Recognition of a Methanobrevibacter MarR regulator by a minibinder

A phenylalanine projected from a helix of the target, a MarR family transcriptional regulator from Methanobrevibacter, with an aspartate and a glutamate about a turn away on either side. From there the site ran through a short loop and along a helix bearing both aliphatic and charged side chains. The starting binder, 72 residues long, covered this surface with its N-terminal loop, two helices and the loop between them.

Target sequence: MVEKNWKDDRIVLTPINLYMEYILLSYNNFLKEKLDDVSITYGELTYIYNIKYYPSISQRELAETLFVSEANVAKMIKKLVDKGLVKKQKDENNKSRNILTLTDKGEDVFVKINVLTCGWERKITKDLSNDDLFDLKEKLYHLTHESADL

Starting binder sequence: MLMYYKGPENMSKAGRKRHLPYFLENNEALKAAEERLENSDIPVTEEEIEFIKELMEKVSEAIEKILEEEKQ

In silico complex, binder last:
Amino acid sequence: MVEKNWKDDRIVLTPINLYMEYILLSYNNFLKEKLDDVSITYGELTYIYNIKYYPSISQRELAETLFVSEANVAKMIKKLVDKGLVKKQKDENNKSRNILTLTDKGEDVFVKINVLTCGWERKITKDLSNDDLFDLKEKLYHLTHESADL
Amino acid sequence: MLMYYKGPENMSKAGRKRHLPYFLENNEALKAAEERLENSDIPVTEEEIEFIKELMEKVSEAIEKILEEEKQ
């Protein structure tokens, strides 16, 4: 297992994307049963988060944000609408644009998963101080924006 | 949106003061989360509700501690 074989030089030489991949795989595994309880997939959760974060986001804007095709977005949004988690409506100022919001049920799902995510973060950061954690989040925020600008 | 929080004892005094706005916002978000989930039709366990209450207690402790430190 990775932890058993790592040396100090591997800490520095391991690329950032590999760290991120291992953490996301662990998060996905932690959430698996909880997502089944509310009948959504991890992919659907990603859409729910982005719709919550960007109020009135359109399907085109969501495709741009997630680096996926508009066809894939449309397919995923249809699933979320059929599950009663998301609603579409036309933008009153631009009728060619559909905007997306969470339903009350979608909000409930978001809130539940967000609470569970807090629990997961507490577990994996147990040996970090809050000051170290906040510093880490500031650095991740910076990297996220630098990455998006490429 | 709920913000992750570990508690005030994991911060320096300067860190607690600098992050007071986040503690206040998180306190309101946690209250809203508890009300929403207690009244929700989706599956929510008692353990999940209790976890929200534990986070609220930690946030309240942080706010109280900062307010006491400001008096000195």
């Amino acid at each position: 297992m990775v932890e058993k074989n790592w040396k100090d030089d591997r800490i520095v030489l391991t690329p950032i994307n590999l760290y991120m991949e291992y953490i996301l795989l662990s998060y996905n595994n932690f959430l698996k049963e909880k997502l089944d309880d509310v009948s959504i997939t991890y992919g659907e959760l990603t859409y729910i988060y982005n719709i919550k974060y960007y109020p009135s986001i359109s399907q085109r804007e969501l495709a741009e944000t997630l680096f996926v095709s508009e066809a894939n977005v449309a397919k995923m949004i249809k699933k979320l609408v059929d599950k009663g988690l998301v609603k579409k409506q036309k933008d009153e100022n631009n009728k060619s644009r559909n905007i997306l919001t969470l339903t009350d049920k979608g909000e409930d799902v978001f809130v539940k998963i967000n609470v569970l995510t807090c629990g997961w973060e507490r577990k994996i950061t147990k040996d970090l101080s809050n000051d170290d954690l906040f510093d880490l989040k500031e650095k991740l925020y910076h990297l996220t924006h630098e990455s998006a600008d490429l | 949106m709920l913000m992750y929080y570990k508690g005030p004892e994991n911060m320096s005094k300067a860190g607690r003061k600098r992050h007071l706005p986040y503690f206040l916002e998180n306190n309101e978000a946690l209250k809203a989360a508890e009300e929403r989930l207690e009244n929700s039709d989706i599956p929510v366990t008692e353990e999940e509700i209790e976890f929200i209450k534990e986070l609220m207690e930690k946030v309240s402790e942080a706010i109280e501690k900062i307010l006491e430190e400001e008096k000195q």

All structures were predicted, and effects on binding were computed from them, not measured. Each variant was compared with its parent, the best design up to that point. Edits always refer to the binder.

For K6H/H19Y/A62I, the predicted change in binding was an increase. In the N-terminal loop, K6 had hydrogen-bonded to the backbone of target T125 and L128. Histidine kept the T125 bond, added one to that threonine's side chain, and bonded through its own backbone to target N130. In the first helix, Y19 lay against target F134 as histidine had, but also hydrogen-bonded to target E138. Position 62, in the second helix, made no lasting contact either way. The new bonds plausibly helped, although no edit was tested alone. All three were carried forward.

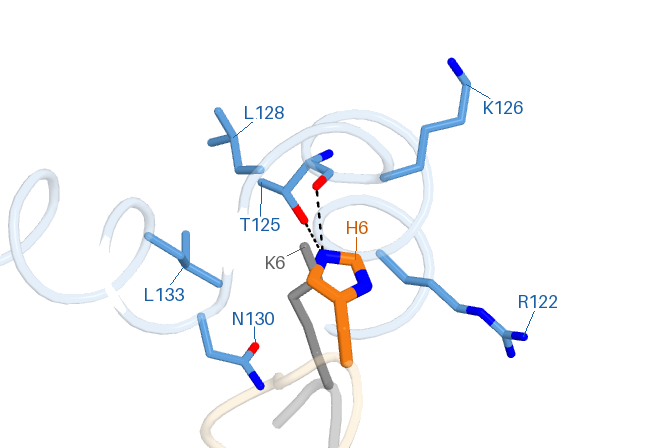
K6H, with the old side chain in gray, the new in orange, and target residues including T125, L128 and N130 in blue. These views use one predicted model apiece and draw its polar contacts as dashes; the description keeps to bonds found in a majority of the models.

Under Y19I, the modelled interaction was disfavoured. Isoleucine still touched target F134 but had no hydroxyl to offer the E138 carboxylate. Binder R18 and Y22 gained contact with F134, while M3 lost it and the binder's N10 lost its backbone bond to target N130. Hydrophobic contact alone seemed an incomplete substitute for tyrosine, which was retained.

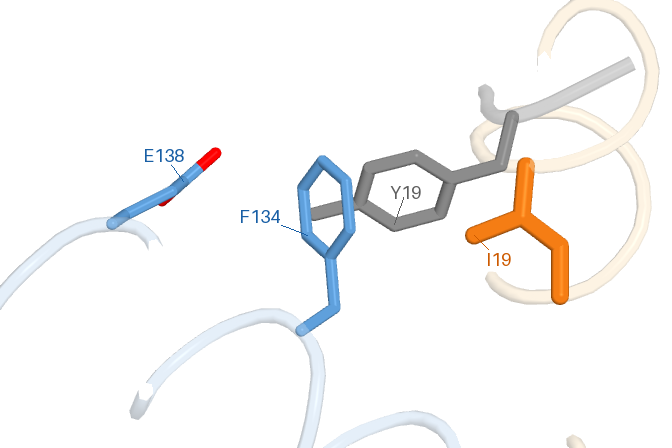
Y19I beside target F134 and E138.

M11R/I42F was expected to bind far more weakly than the parent. In the binder's loops, M11 had rested on target N130 and F134, and I42 among target K105, D108, V109 and K112. The variant could not be placed reliably, so its contacts were unknown. A charge at the first position or a bulky ring at the second may have disrupted the fit.

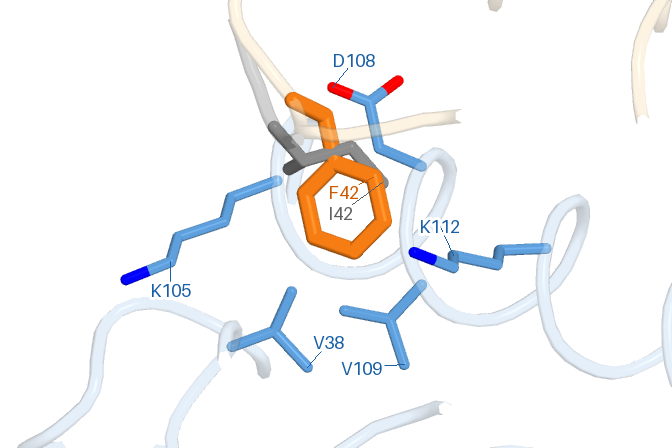
I42F among target V38, K105, D108, V109 and K112.

According to the prediction, I52L/I66T bound better than the parent. Both edits lay in the second helix, where residue 52 met target V115 before and after, and residue 66 stayed off the target. Leucine generally suits a helix better than the beta-branched isoleucine, but the contacts did not explain the gain. This variant became the parent.

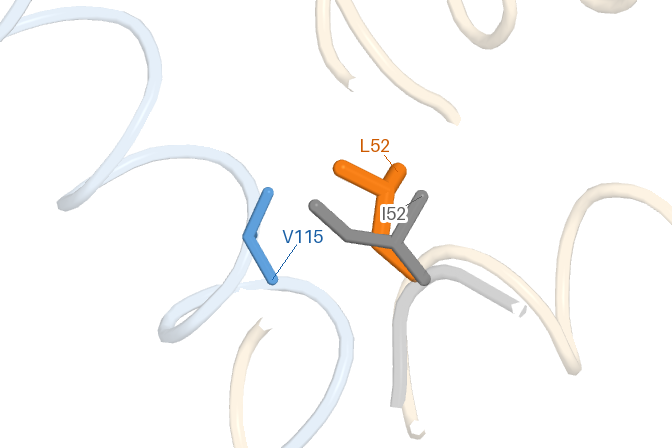
I52L next to target V115.

With L2F, computed binding appeared essentially unaffected. Near the binder's N-terminus, leucine had lain against target N114 and V115, with a backbone hydrogen bond to N114. Phenylalanine kept the packing and reached target C118 but lacked that bond, perhaps an even trade. The parent kept leucine.

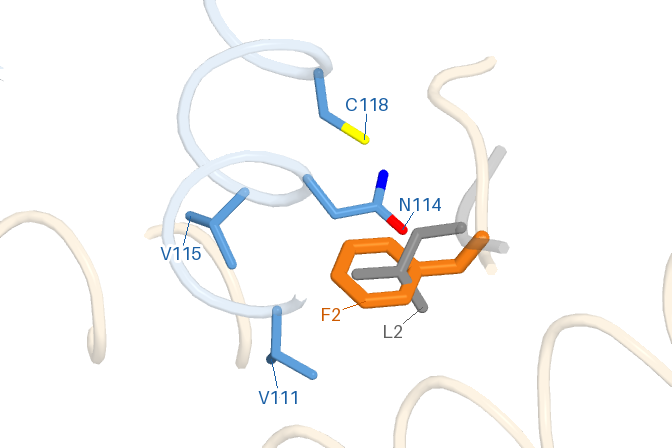
L2F with target V111, N114, V115 and C118.

Predicted affinity after M3E/F23L was reduced. Binder M3, in the loop, and F23, in the first helix, had both pressed against target F134. Glutamate only grazed target C118 and K137, and leucine made no persistent contact. Removing nonpolar cover from the aromatic ring was a likely cost, though the share of each edit was unknown.

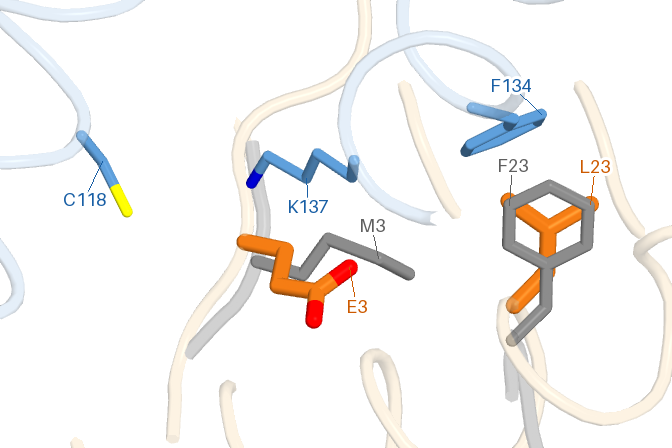
M3E/F23L with target C118, F134 and K137.

For L2N/E48Y, the computed change in binding was a large decrease. In the second helix, E48 had formed a salt bridge with target K112 and touched L116, while binder L2 had covered target N114 and V115. No dependable arrangement of the new complex emerged. Tyrosine cannot supply a carboxylate's charge, and asparagine is a poor partner for valine, so either edit might have been responsible.

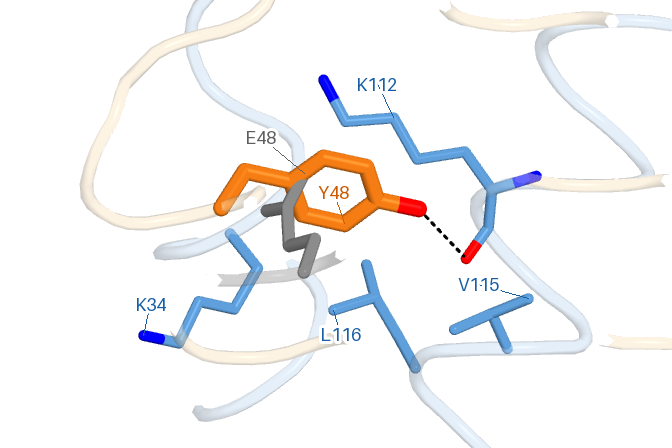
E48Y near target K34, K112, V115 and L116.

Under L2G/F51H, the predicted interaction was strongly disfavoured. Glycine gave up the contacts of L2. In the second helix, F51 had lain across target C118, G119 and R122, where the absence of a side chain at G119 presumably left room for a ring. The more polar histidine touched only target V115. Binder Y4 picked up target N114 and V115 but lost E121, which apparently did not make up for the missing packing.

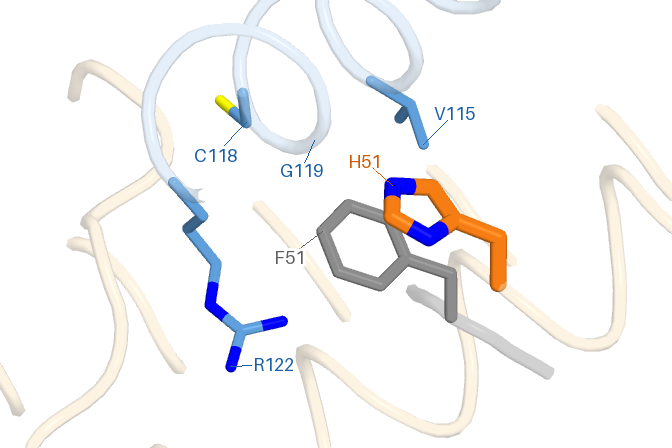
F51H with target V115, C118, G119 and R122.

G15L/A33K/L37I was expected to show much weaker binding than the parent. Within the first helix, both small residues had scarcely reached the target. Now L15 met target N130, D131 and F134, and K33 met target V111 and N114. Residue 37 kept target V111 but lost K112. The binder's N-terminal loop also shed contacts with target F110, E121 and S129, suggesting that the added bulk disturbed the fit elsewhere.

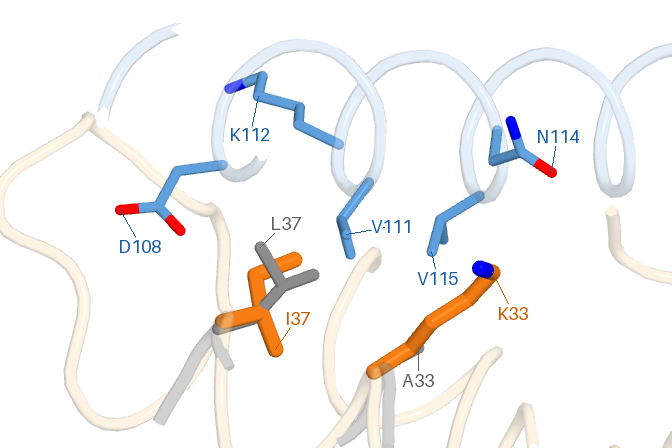
L37I and A33K near target V111, K112 and N114.

In the prediction, L2S/M11R/S12Y bound far worse than the parent. Binder S12 had hydrogen-bonded to target D131 through both backbone and side chain, an arrangement well suited to a short hydroxyl residue. None of the three replacements held a steady contact, so the packing of L2 and M11 vanished along with those bonds, and the binder shifted on the target. The loss could not be assigned to any one edit.

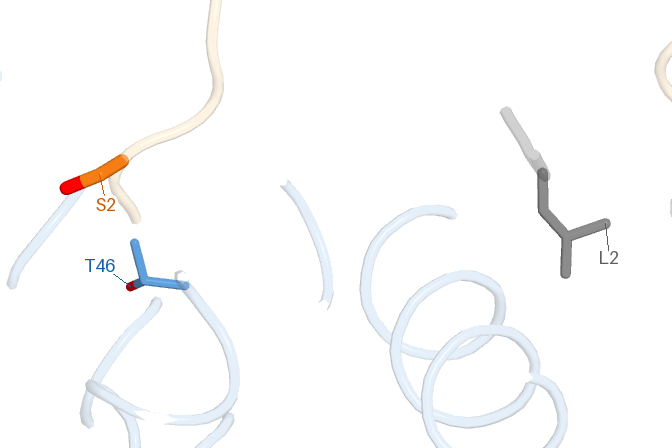
L2S near target T46, with the old binder laid onto the new pose.

In the presence of S12Y/R18N, modelled binding appeared greatly diminished. Tyrosine again lost the bonds to target D131, and asparagine in the first helix lost the salt bridge from R18 to target E138. The binder moved here too. Both variants containing S12Y had shifted, which cast suspicion on a large ring at that position without isolating its effect.

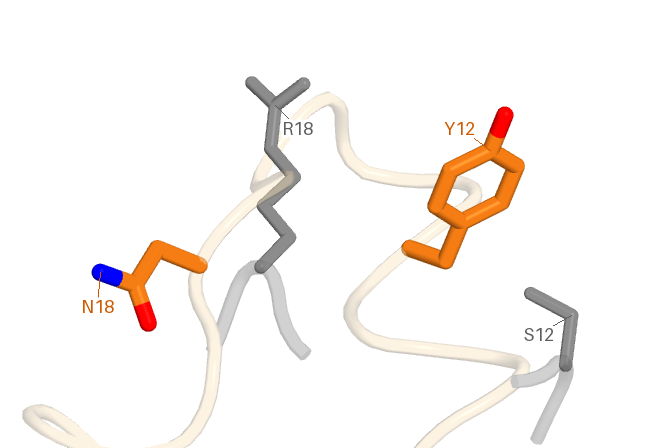
S12Y/R18N, with the old binder laid onto the new pose and no target residue close enough to draw.

Computed affinity after Y5V was improved. This loop residue touched target F134 as either tyrosine or valine, so the contacts offered no clear explanation. A compact side chain may have fitted more easily among the other binder residues around that ring. The edit was carried forward.

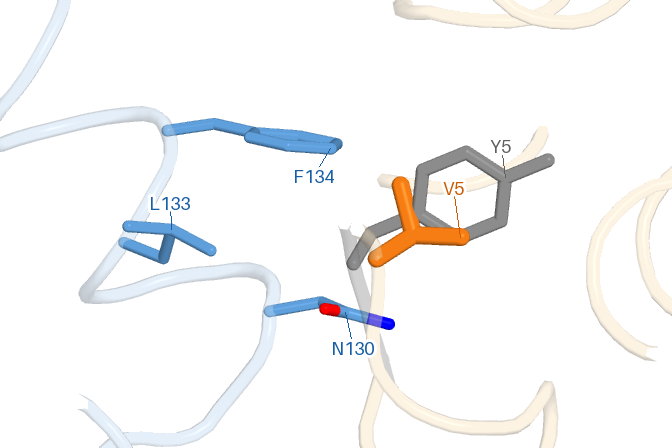
Y5V beside target N130, L133 and F134.

For K58D, the predicted change in binding was negligible. Neither lysine nor aspartate at this second-helix position engaged the target steadily, which probably explained why reversing the charge mattered so little. The edit was not kept.

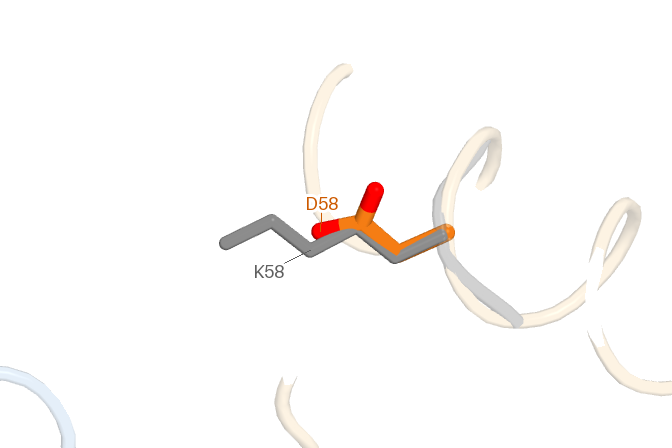
K58D, with no target residue near enough to be shown.

Under Y4W/Y19F/F51S, the computed interaction was heavily disfavoured. In the loop, tryptophan preserved the contacts of Y4 with target C118, E121 and R122. F19 stayed on target F134 but lost E138, and S51 abandoned the target patch of V115, C118, G119 and R122. Those two losses seemed the likelier causes, although tryptophan was not shown to be harmless.

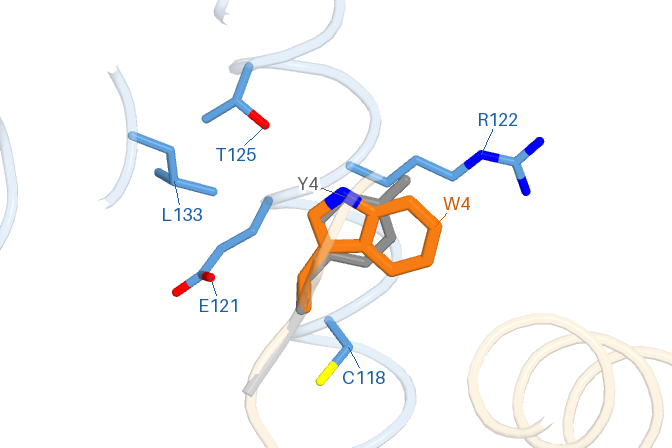
Y4W with target residues including C118, E121 and R122.

N10Y/Y19S was expected to bind much less strongly than the parent. Loop residue 10 kept its backbone bond to target N130 but no longer rested on S129. S19 touched target F134 without reaching E138. The salt bridge from binder R18 to E138 also disappeared, as did the side-chain bond from binder S12 to target D131, hinting that these polar contacts supported one another.

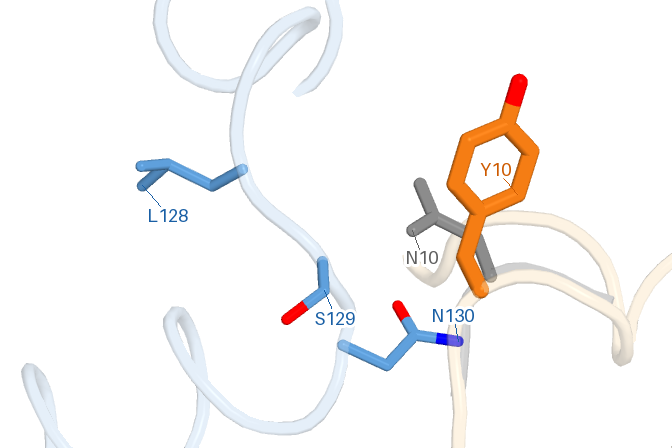
N10Y beside target L128, S129 and N130.

Predicted affinity after M11L/Y19L was sharply reduced. L11 retained methionine's contacts with target N130 and F134 and added D131, whereas L19 kept F134 and lost target E138. Binder Y4 and H6 also lost packing against target E121 and T125, respectively. Every replacement of Y19 had forfeited the E138 bond and fared worse, consistent with a role for the phenolic hydroxyl, though M11L may have contributed here.

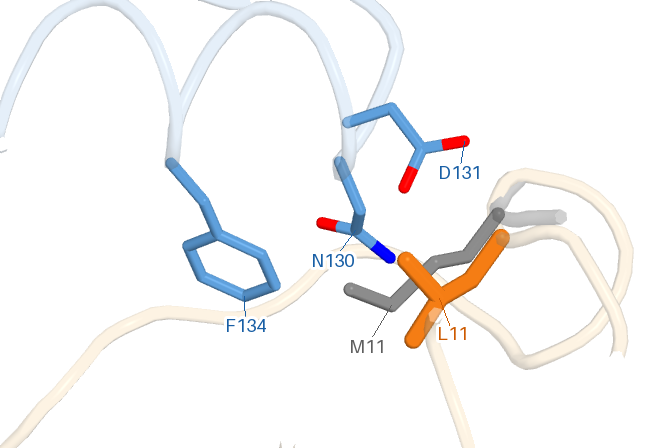
M11L with target N130, D131 and F134.

The best design overall carried Y5V/K6H/H19Y/I52L/A62I/I66T. It was predicted to bind far better than the starting binder, and its interface was modelled with confidence.

Final binder sequence: MLMYVHGPENMSKAGRKRYLPYFLENNEALKAAEERLENSDIPVTEEEIEFLKELMEKVSEIIEKTLEEEKQ

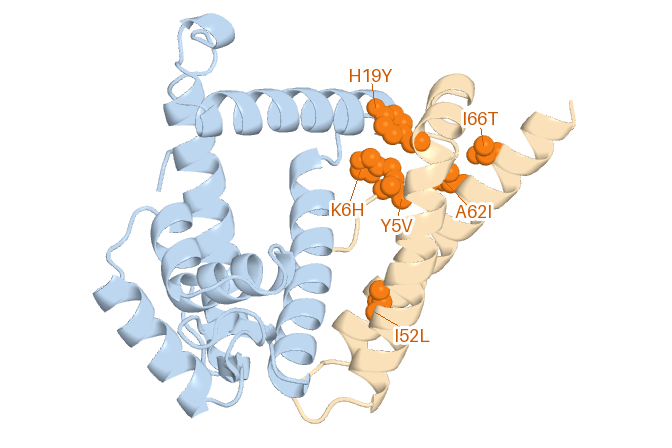
The final complex, with the target in pale blue, the binder in pale orange, and side chains that differ from the start as orange spheres.

The predictions favoured a binder that surrounded target F134 with nonpolar surface, from M3, V5, M11, Y19 and F23, while satisfying the acids on either side. Tyrosine at binder position 19 and arginine at 18 served target E138, and a small hydroxyl residue at 12 served target D131. Histidine at 6 and the neighbouring binder backbone supplied hydrogen bonds to target T125, L128 and N130. Along the adjoining target helix, the favoured design placed a sizeable hydrophobic residue at binder position 2, aliphatic residues at 37, 42 and 52, phenylalanine at 51 over target G119, and glutamate at 48 opposite target K34 and K112.

The predictions argued most consistently against replacing Y19. On the less direct evidence of combined edits, they also disfavoured small or polar residues at binder positions 2 and 51, charges at 3 and 11, loss of charge at 18 and 48, and extra bulk at 12, 15, 33 and 42.